Substitutions in an antibody Fv designed against a Syntrophomonadaceae nucleotidyl transferase domain protein

The target is a polymerase nucleotidyl transferase domain-containing protein from a Syntrophomonadaceae bacterium, and the sequence used may cover just one domain. The modelled site is largely helical, with contributions from a loop and from strands.

Target sequence: MAIEHVNTLSEKLLHRFDPVMVLLFGSYAKGNNHMDSGVDLCLVVEAETPEIRQQLEYEIEHFLYSEEDILPVDVIVYSKQEWSENIGDPASFATHILKDGVVLYERQ

Starting Fv: VH: QVQLQQPGTELVKPGASVKLSCKASGYDFTLSLMHWVKQRPGQGLEWIGHISTGSDKTNYNEKFKRMATLTVDKSSSTAYMQLSSLTSEDSAVYYCARLLELYIPGMSYWGQGTSVTVSS VL: EIQMTQTTSSLSASLGDRVTISCRASQDIDDFLNWYQQKPDGTVKLLIYYASRLASGVPSRFSGSGSGTDYSLTISNLEQEDIATYFCQQYDDYPLTFGGGTKLEIK

Structure prediction before any mutation:
């Protein structure tokens, strides 16, 4: 149920926003979630400026809010540039997302 | 096709400076960190530092901070490393490297390296 | 800084052999470890990231294992093209550091 719902959300995100990559992380990715746990999603998107990335993040959050009726969903959004600069940096959150997360979609 | 082009050799005198180039093609140059790595003959690899090719932010290995300067030229898609006050211990091959895929961290793609020789 | 040690500097094996190359970190690096292959012509390729994950296009005869401070690269069914020097590299803390390398030769 929860994994199937996450895959459905991922497919809707792909259609609506055309992200470069979608990852599941947090308690659901580790398999230690409980009934009240939120789903943590990370999207990597094309965004030329931080302002465009912020606007996309807002739109994605509102889309997910309107689609969510079973589980809370939290999302974090990176531009390709932000993501690329952060992965492999031991101090960055992106490195830990990649370590513990499950890639649901990657643009080929 | 992704390419990182580095000149093959540089000959310099002790005490001089050299500016090494790494020209990128086949991808958006501003997307990732560019790393620089030193390899002396018969020795291992040493990480010098990296530069964000989008923001110009740098992070240096303290060992190299006083002699290496990393810069980028976005208009030519070229990263540079200037090495100053060179000694014979700086004779080495110098690689540039970057990530290639968004889910694989680190230095997944490397240039062919520039051989720097410091001699009188 | 975190020191990476590869105690075997060179290693000879026959085609078809199974070869294991060891790497030790001076502290727990929580599987933040890459393996690189450097061919004799100087070409460098990433083989393994996060201790055990295979990079794109790398043959499945390569595998990584270990945890904490002790890590290994295994090459099964050794082929001629595997003649190279293999380096481990940690990315748990700055500065990023490499092992000294293990040169693999085929007898």

Binder residues are marked HC (heavy chain) or LC (light chain), and unmarked residues belong to the target. Numbering is sequential along each chain and follows no antibody scheme. All structures and binding outcomes are in silico predictions, with nothing measured. Each round is compared with the template, the best design up to that point.

Round 1. Adding LC Y94F to the binder is predicted to make binding weaker. The substitution keeps the aromatic ring at this CDR-L3 position and removes its hydroxyl. Neither the starting Fv nor the variant can be placed reliably on the target, so no particular contact accounts for the loss.

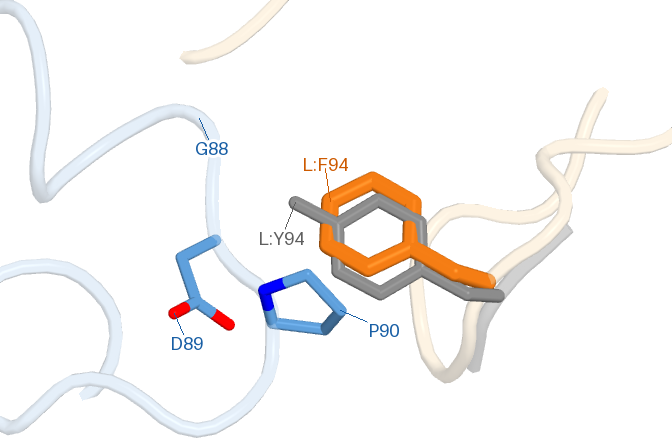
LC Y94F is shown with the old side chain in gray, the new one in orange and target residues G88, D89 and P90 in blue. These views use one predicted model apiece and draw its polar contacts as dashes; the text follows the consensus of the predictions, so the two can differ.

Round 2. The combination of HC G54H, HC P105F and LC R53Q is a predicted loss for binding. It adds bulky rings to CDR-H2 and CDR-H3, replaces a glycine and a proline that may shape those loops, and takes a positive charge from CDR-L2. The pose remains uncertain, and the three effects cannot be separated.

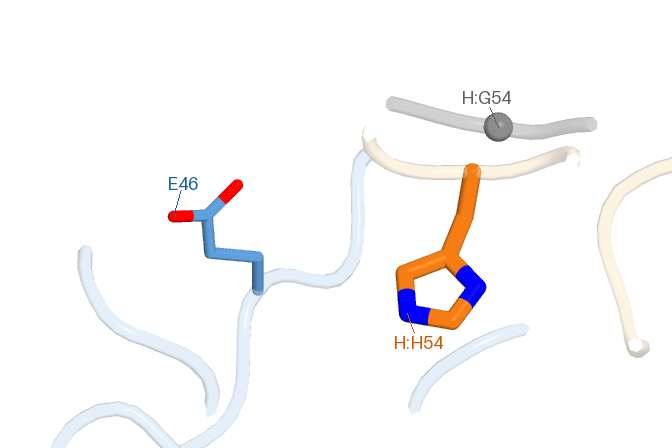
HC G54H is shown with target E46, with the old binder laid onto the new pose.

Round 3. The computed outcome of HC L102P, LC D93A and LC Y94W for engagement of the target is a loss. Proline constrains the CDR-H3 backbone, while CDR-L3 gives up a carboxylate and takes on a larger ring. Without a dependable model of the complex, the cause is unresolved.

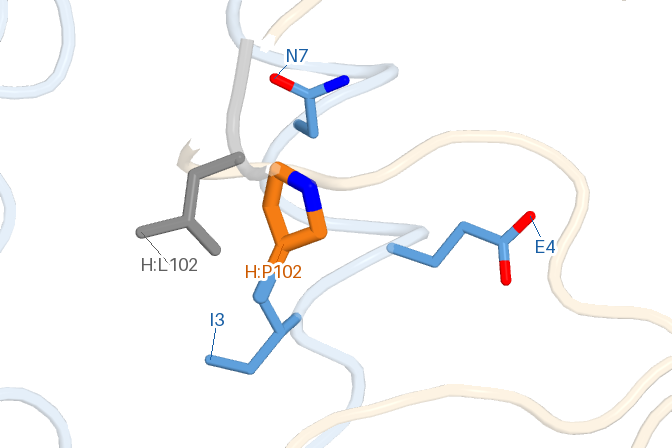
HC L102P is shown with target I3, E4 and N7, with the old binder superimposed on the new pose.

Round 4. In CDR-H2, HC S52L weakens predicted binding to the target. A small polar side chain becomes a larger, branched hydrophobic one. The position may have little room for bulk, although neither design has a pose firm enough to confirm this.

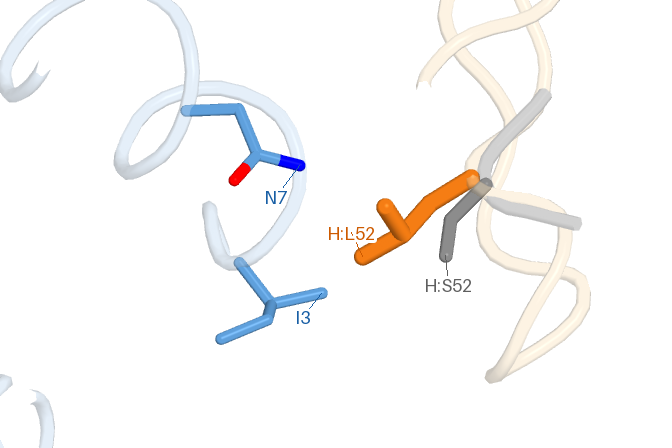
HC S52L is shown with target I3 and N7, with the old binder laid onto the new pose.

Round 5. Introducing HC L102Q is expected to make binding weaker. Glutamine puts a polar amide in place of a hydrocarbon side chain of similar size, which suggests that this CDR-H3 position benefits from hydrophobic character. The contacts are again too uncertain to read, and the starting Fv remains the template.

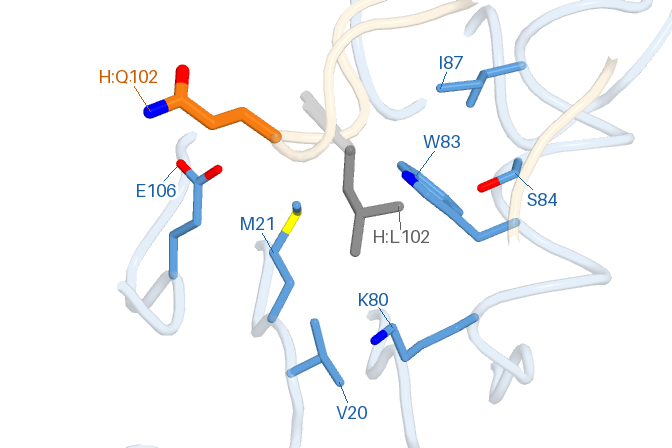
HC L102Q is shown with target V20, M21, K80, W83, S84, I87 and E106.

Round 6. HC S52G is a predicted gain for binding. The Fv now takes a defined position on the target, with HC G52 just grazing E85. So light a contact is unlikely to explain the gain alone. Since glycine ranks above serine and leucine below it, removing the side chain plausibly lets CDR-H2 settle against the helix bearing E85. This variant becomes the template.

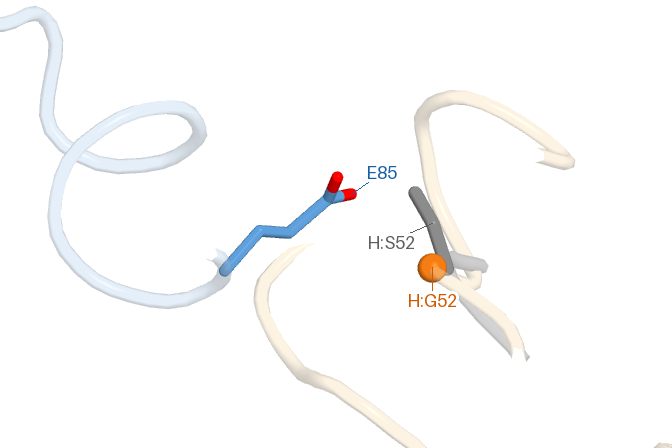
HC S52G is shown with target E85.

Round 7. For engagement of the target, the modelled outcome of HC S32G is an improvement. The CDR-H1 serine only brushes S84 and E85, whereas glycine makes a backbone hydrogen bond to S84. The likely reason is that the main chain can approach the helix more closely with no side chain in the way. The substitution is carried forward.

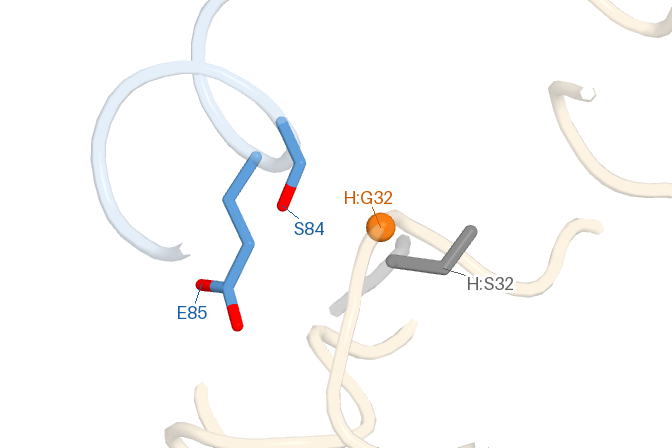
HC S32G is shown with target S84 and E85.

Round 8. In CDR-H1, HC T30V leaves predicted binding about as it is. Threonine and valine have nearly the same shape, and both make only glancing contact with Q81 and E85. Exchanging a hydroxyl for a methyl group appears to matter little at this edge of the interface, and the template keeps threonine.

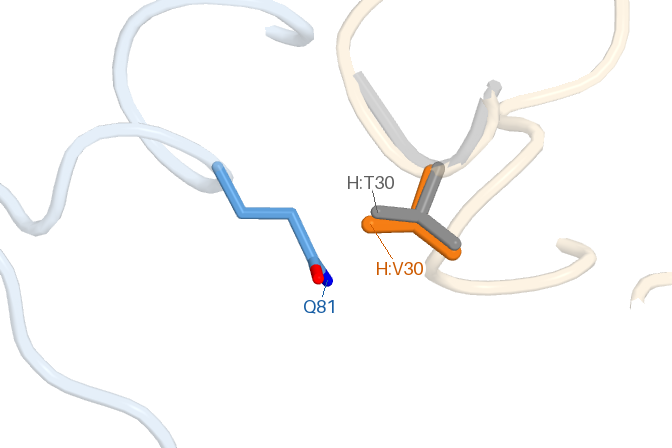
HC T30V is shown with target Q81.

Round 9. Adding HC Y103T, LC F32L and LC Y91L is predicted to make binding tighter. In CDR-H3, HC Y103 rests against E106, while the threonine that replaces it meets the hydrophobic M21 and L98. In CDR-L1, LC L32 keeps the phenylalanine's contacts with T95 and K99 but lets go of H96. In CDR-L3, LC Y91 lies against G88 and T95, whereas leucine only skims P90.

Elsewhere, HC L33 gains packing with G88 and LC Y50 with L98. HC G54 loses its backbone hydrogen bond to E85, and HC P105 leaves L98. Replacing three aromatic rings with smaller side chains may allow the loops to reseat, but no single substitution can be credited. All three enter the template.

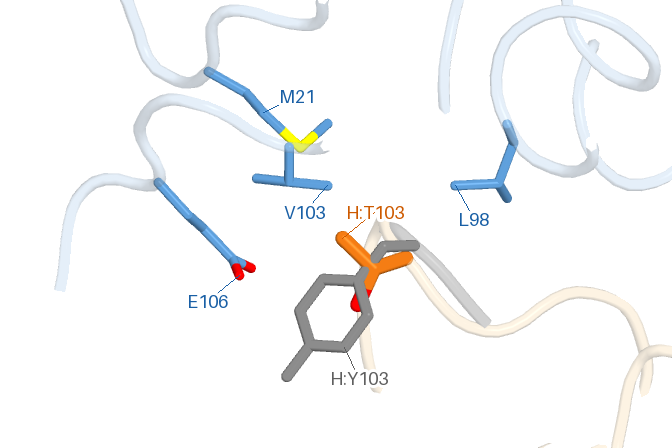
HC Y103T is shown with target M21, L98, V103 and E106.

Round 10. LC L91M is binding-neutral in the prediction. Leucine has only marginal contact with P90, while the longer methionine reaches G88 and packs there. HC P105 also meets I87, LC Y50 hydrogen-bonds to the T95 backbone, and LC R53 leans on K99. The contacts do not explain why these additions bring no benefit. The template retains leucine.

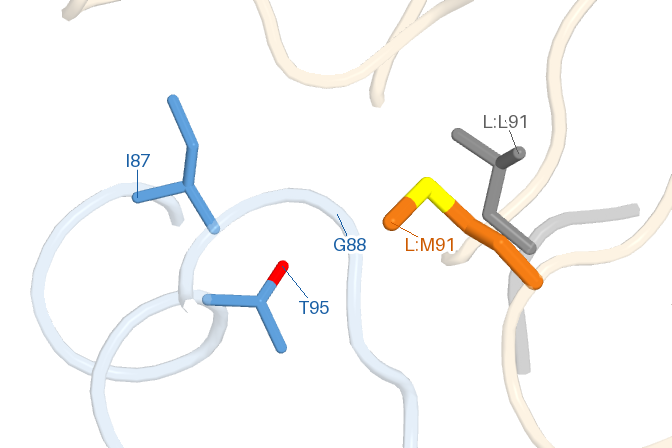
LC L91M is shown with target I87, G88 and T95.

Round 11. The predicted outcome of HC G32H for engagement of the target is a large loss. The backbone hydrogen bond to S84 gives way to a faint contact, and both HC L99 and HC L102 lose their packing against that serine. The imidazole ring probably holds the heavy chain away from the helix, in keeping with the advantage of glycine over serine in round 7.

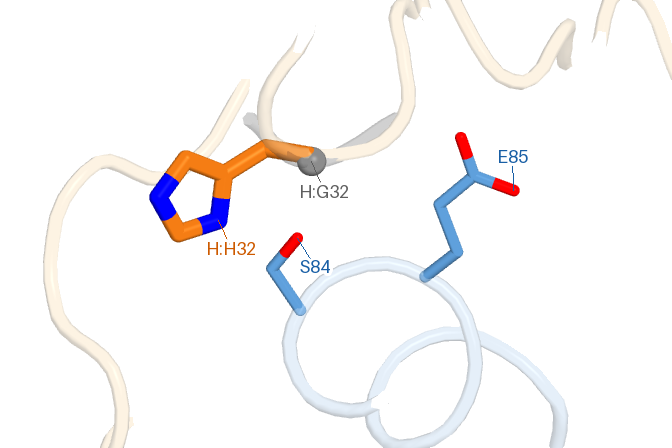
HC G32H is shown with target S84 and E85.

Round 12. Spread over three loops, HC I104E, LC L32M and LC Y94F leave computed binding essentially as it is. HC I104 lightly touches I87 and L98, and glutamate finds no lasting partner. LC M32 stays on K99 and trades T95 for P90. LC F94 packs against D89 and P90 but lacks the tyrosine's hydrogen bond to D89.

In addition, HC P105 regains L98, LC L96 loses P90, and HC E101 comes close to the similarly charged E106. Favorable and unfavorable changes may cancel, and none of the substitutions is kept.

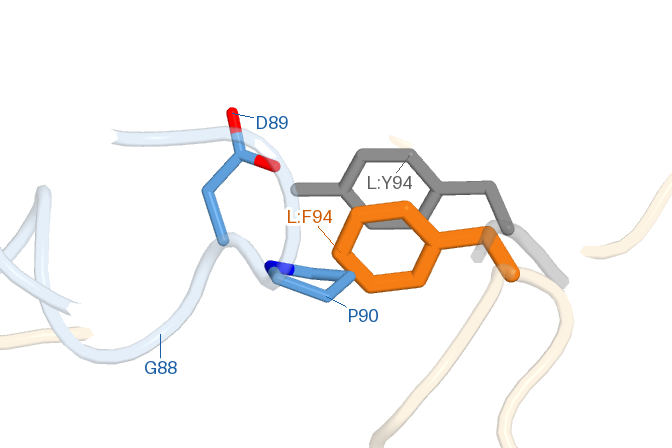
LC Y94F is shown with target G88, D89 and P90.

Round 13. Adding HC S55E, HC T103I and LC D30W is expected to make binding far weaker. In the template, HC S55 of CDR-H2 hydrogen-bonds to E85 through both backbone and side chain, and HC T103 sits against M21 and L98. LC D30 of CDR-L1 holds K99 with a salt bridge and a backbone hydrogen bond. The variant can no longer be placed reliably. Glutamate could repel E85, and tryptophan cannot form the salt bridge, but the share of each substitution is unknown.

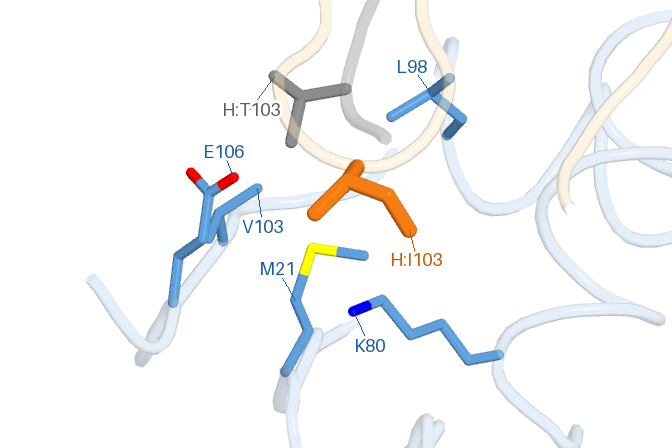
HC T103I is shown with target M21, K80, L98, V103 and E106, with the variant laid onto the earlier design's pose.

Round 14. Together, HC L102D, LC L91M and LC Y94F are a large predicted loss for binding. HC L102 nestles against K80, W83 and S84 and makes a backbone hydrogen bond to W83, whereas aspartate merely grazes W83, S84 and I87. LC M91 adds a slight touch of G88 to that of P90, and LC F94 again forfeits the hydrogen bond to D89.

HC T103 gains a backbone hydrogen bond to W83 but leaves L98, and HC I104 moves onto M21 and E106. HC L99 loses S84, and LC L96 loses P90. Both LC substitutions appear in neutral variants of this template, so the charge replacing a well-packed leucine is the likeliest cause, though it is not tested alone.

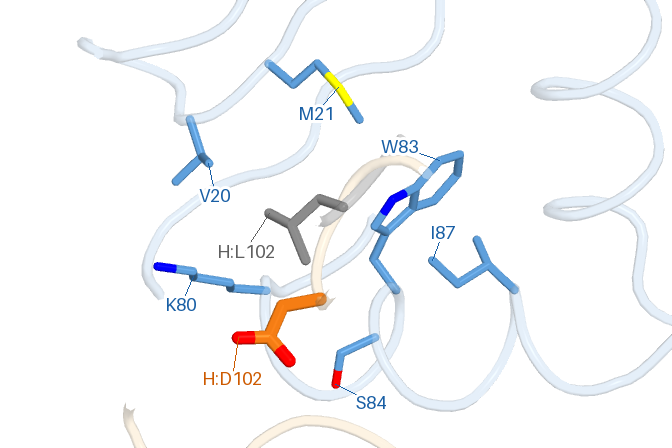
HC L102D is shown with target V20, M21, K80, W83, S84 and I87.

Round 15. The modelled outcome of HC G32A, HC L33I and HC L102I for engagement of the target is a large loss. The template uses HC G32 for its hydrogen bond to S84, HC L33 to cover E85 and G88, and HC L102 to engage K80, W83 and S84. The variant has no trustworthy pose. Each substitution is chemically conservative, but all face the same helix, where an extra methyl group or branching nearer the backbone may spoil a close fit. Their individual effects are not isolated.

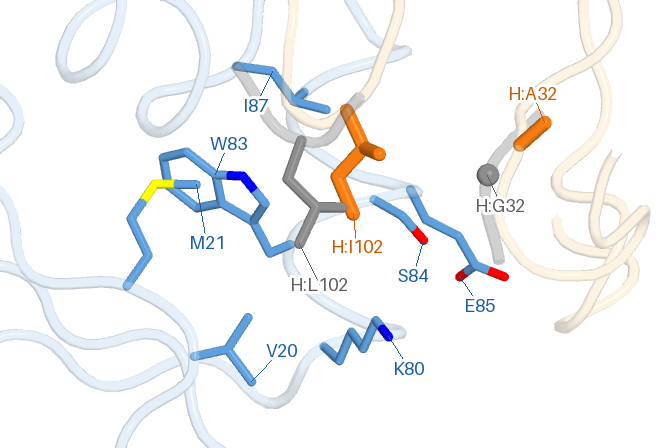
HC L102I and HC G32A are shown with target V20, M21, K80, W83, S84, E85 and I87.

The best-ranked design is the template from round 9, which carries HC S32G, HC S52G, HC Y103T, LC F32L and LC Y91L. Its predicted binding is far better than that of the starting Fv, and its interface is modelled with confidence.

Final Fv: VH: QVQLQQPGTELVKPGASVKLSCKASGYDFTLGLMHWVKQRPGQGLEWIGHIGTGSDKTNYNEKFKRMATLTVDKSSSTAYMQLSSLTSEDSAVYYCARLLELTIPGMSYWGQGTSVTVSS VL: EIQMTQTTSSLSASLGDRVTISCRASQDIDDLLNWYQQKPDGTVKLLIYYASRLASGVPSRFSGSGSGTDYSLTISNLEQEDIATYFCQQLDDYPLTFGGGTKLEIK

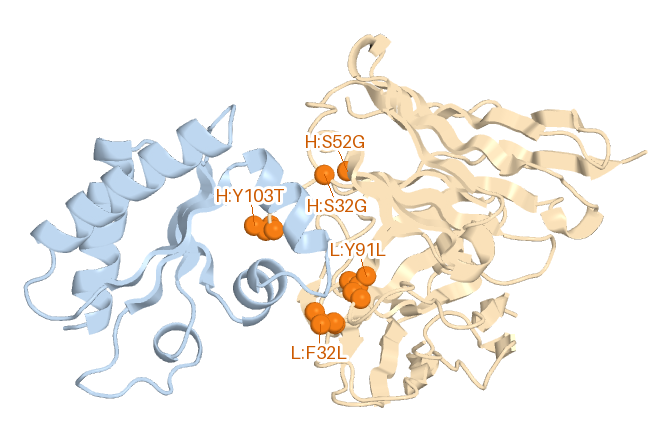
The whole final complex is shown with the target in pale blue, the binder in pale orange and the side chains that differ from the start as orange spheres.

The predictions favor a heavy chain that lies close against the target from K80 to G88. Glycine is preferred at HC 32, whose backbone bonds to S84, and at HC 52, beside E85. Leucines at HC 31, 33, 99 and 102 supply the packing, while the small, polar HC S55 hydrogen-bonds to E85. A compact threonine at HC 103 meets M21 and L98, although its advantage is seen only together with the leucines at LC 32 and 91.

In the light chain, the favored design surrounds K99 with an acidic LC D30, packing from LC L32 and LC Y50, and a hydrogen bond from LC R53 to the lysine's backbone. LC Y94 and LC L96 cover P90, with the tyrosine also bonding to D89. Several of these roles rest on modelled contacts alone, and HC 30 and LC 91 each tolerate a similar side chain.

The predictions argue most directly against bulk at HC 32 or HC 52 and against polarity at HC 102, where every variant lacking leucine ranks lower. With less certainty, they also disfavor an acidic residue facing E85 and the removal of the carboxylate that pairs with K99.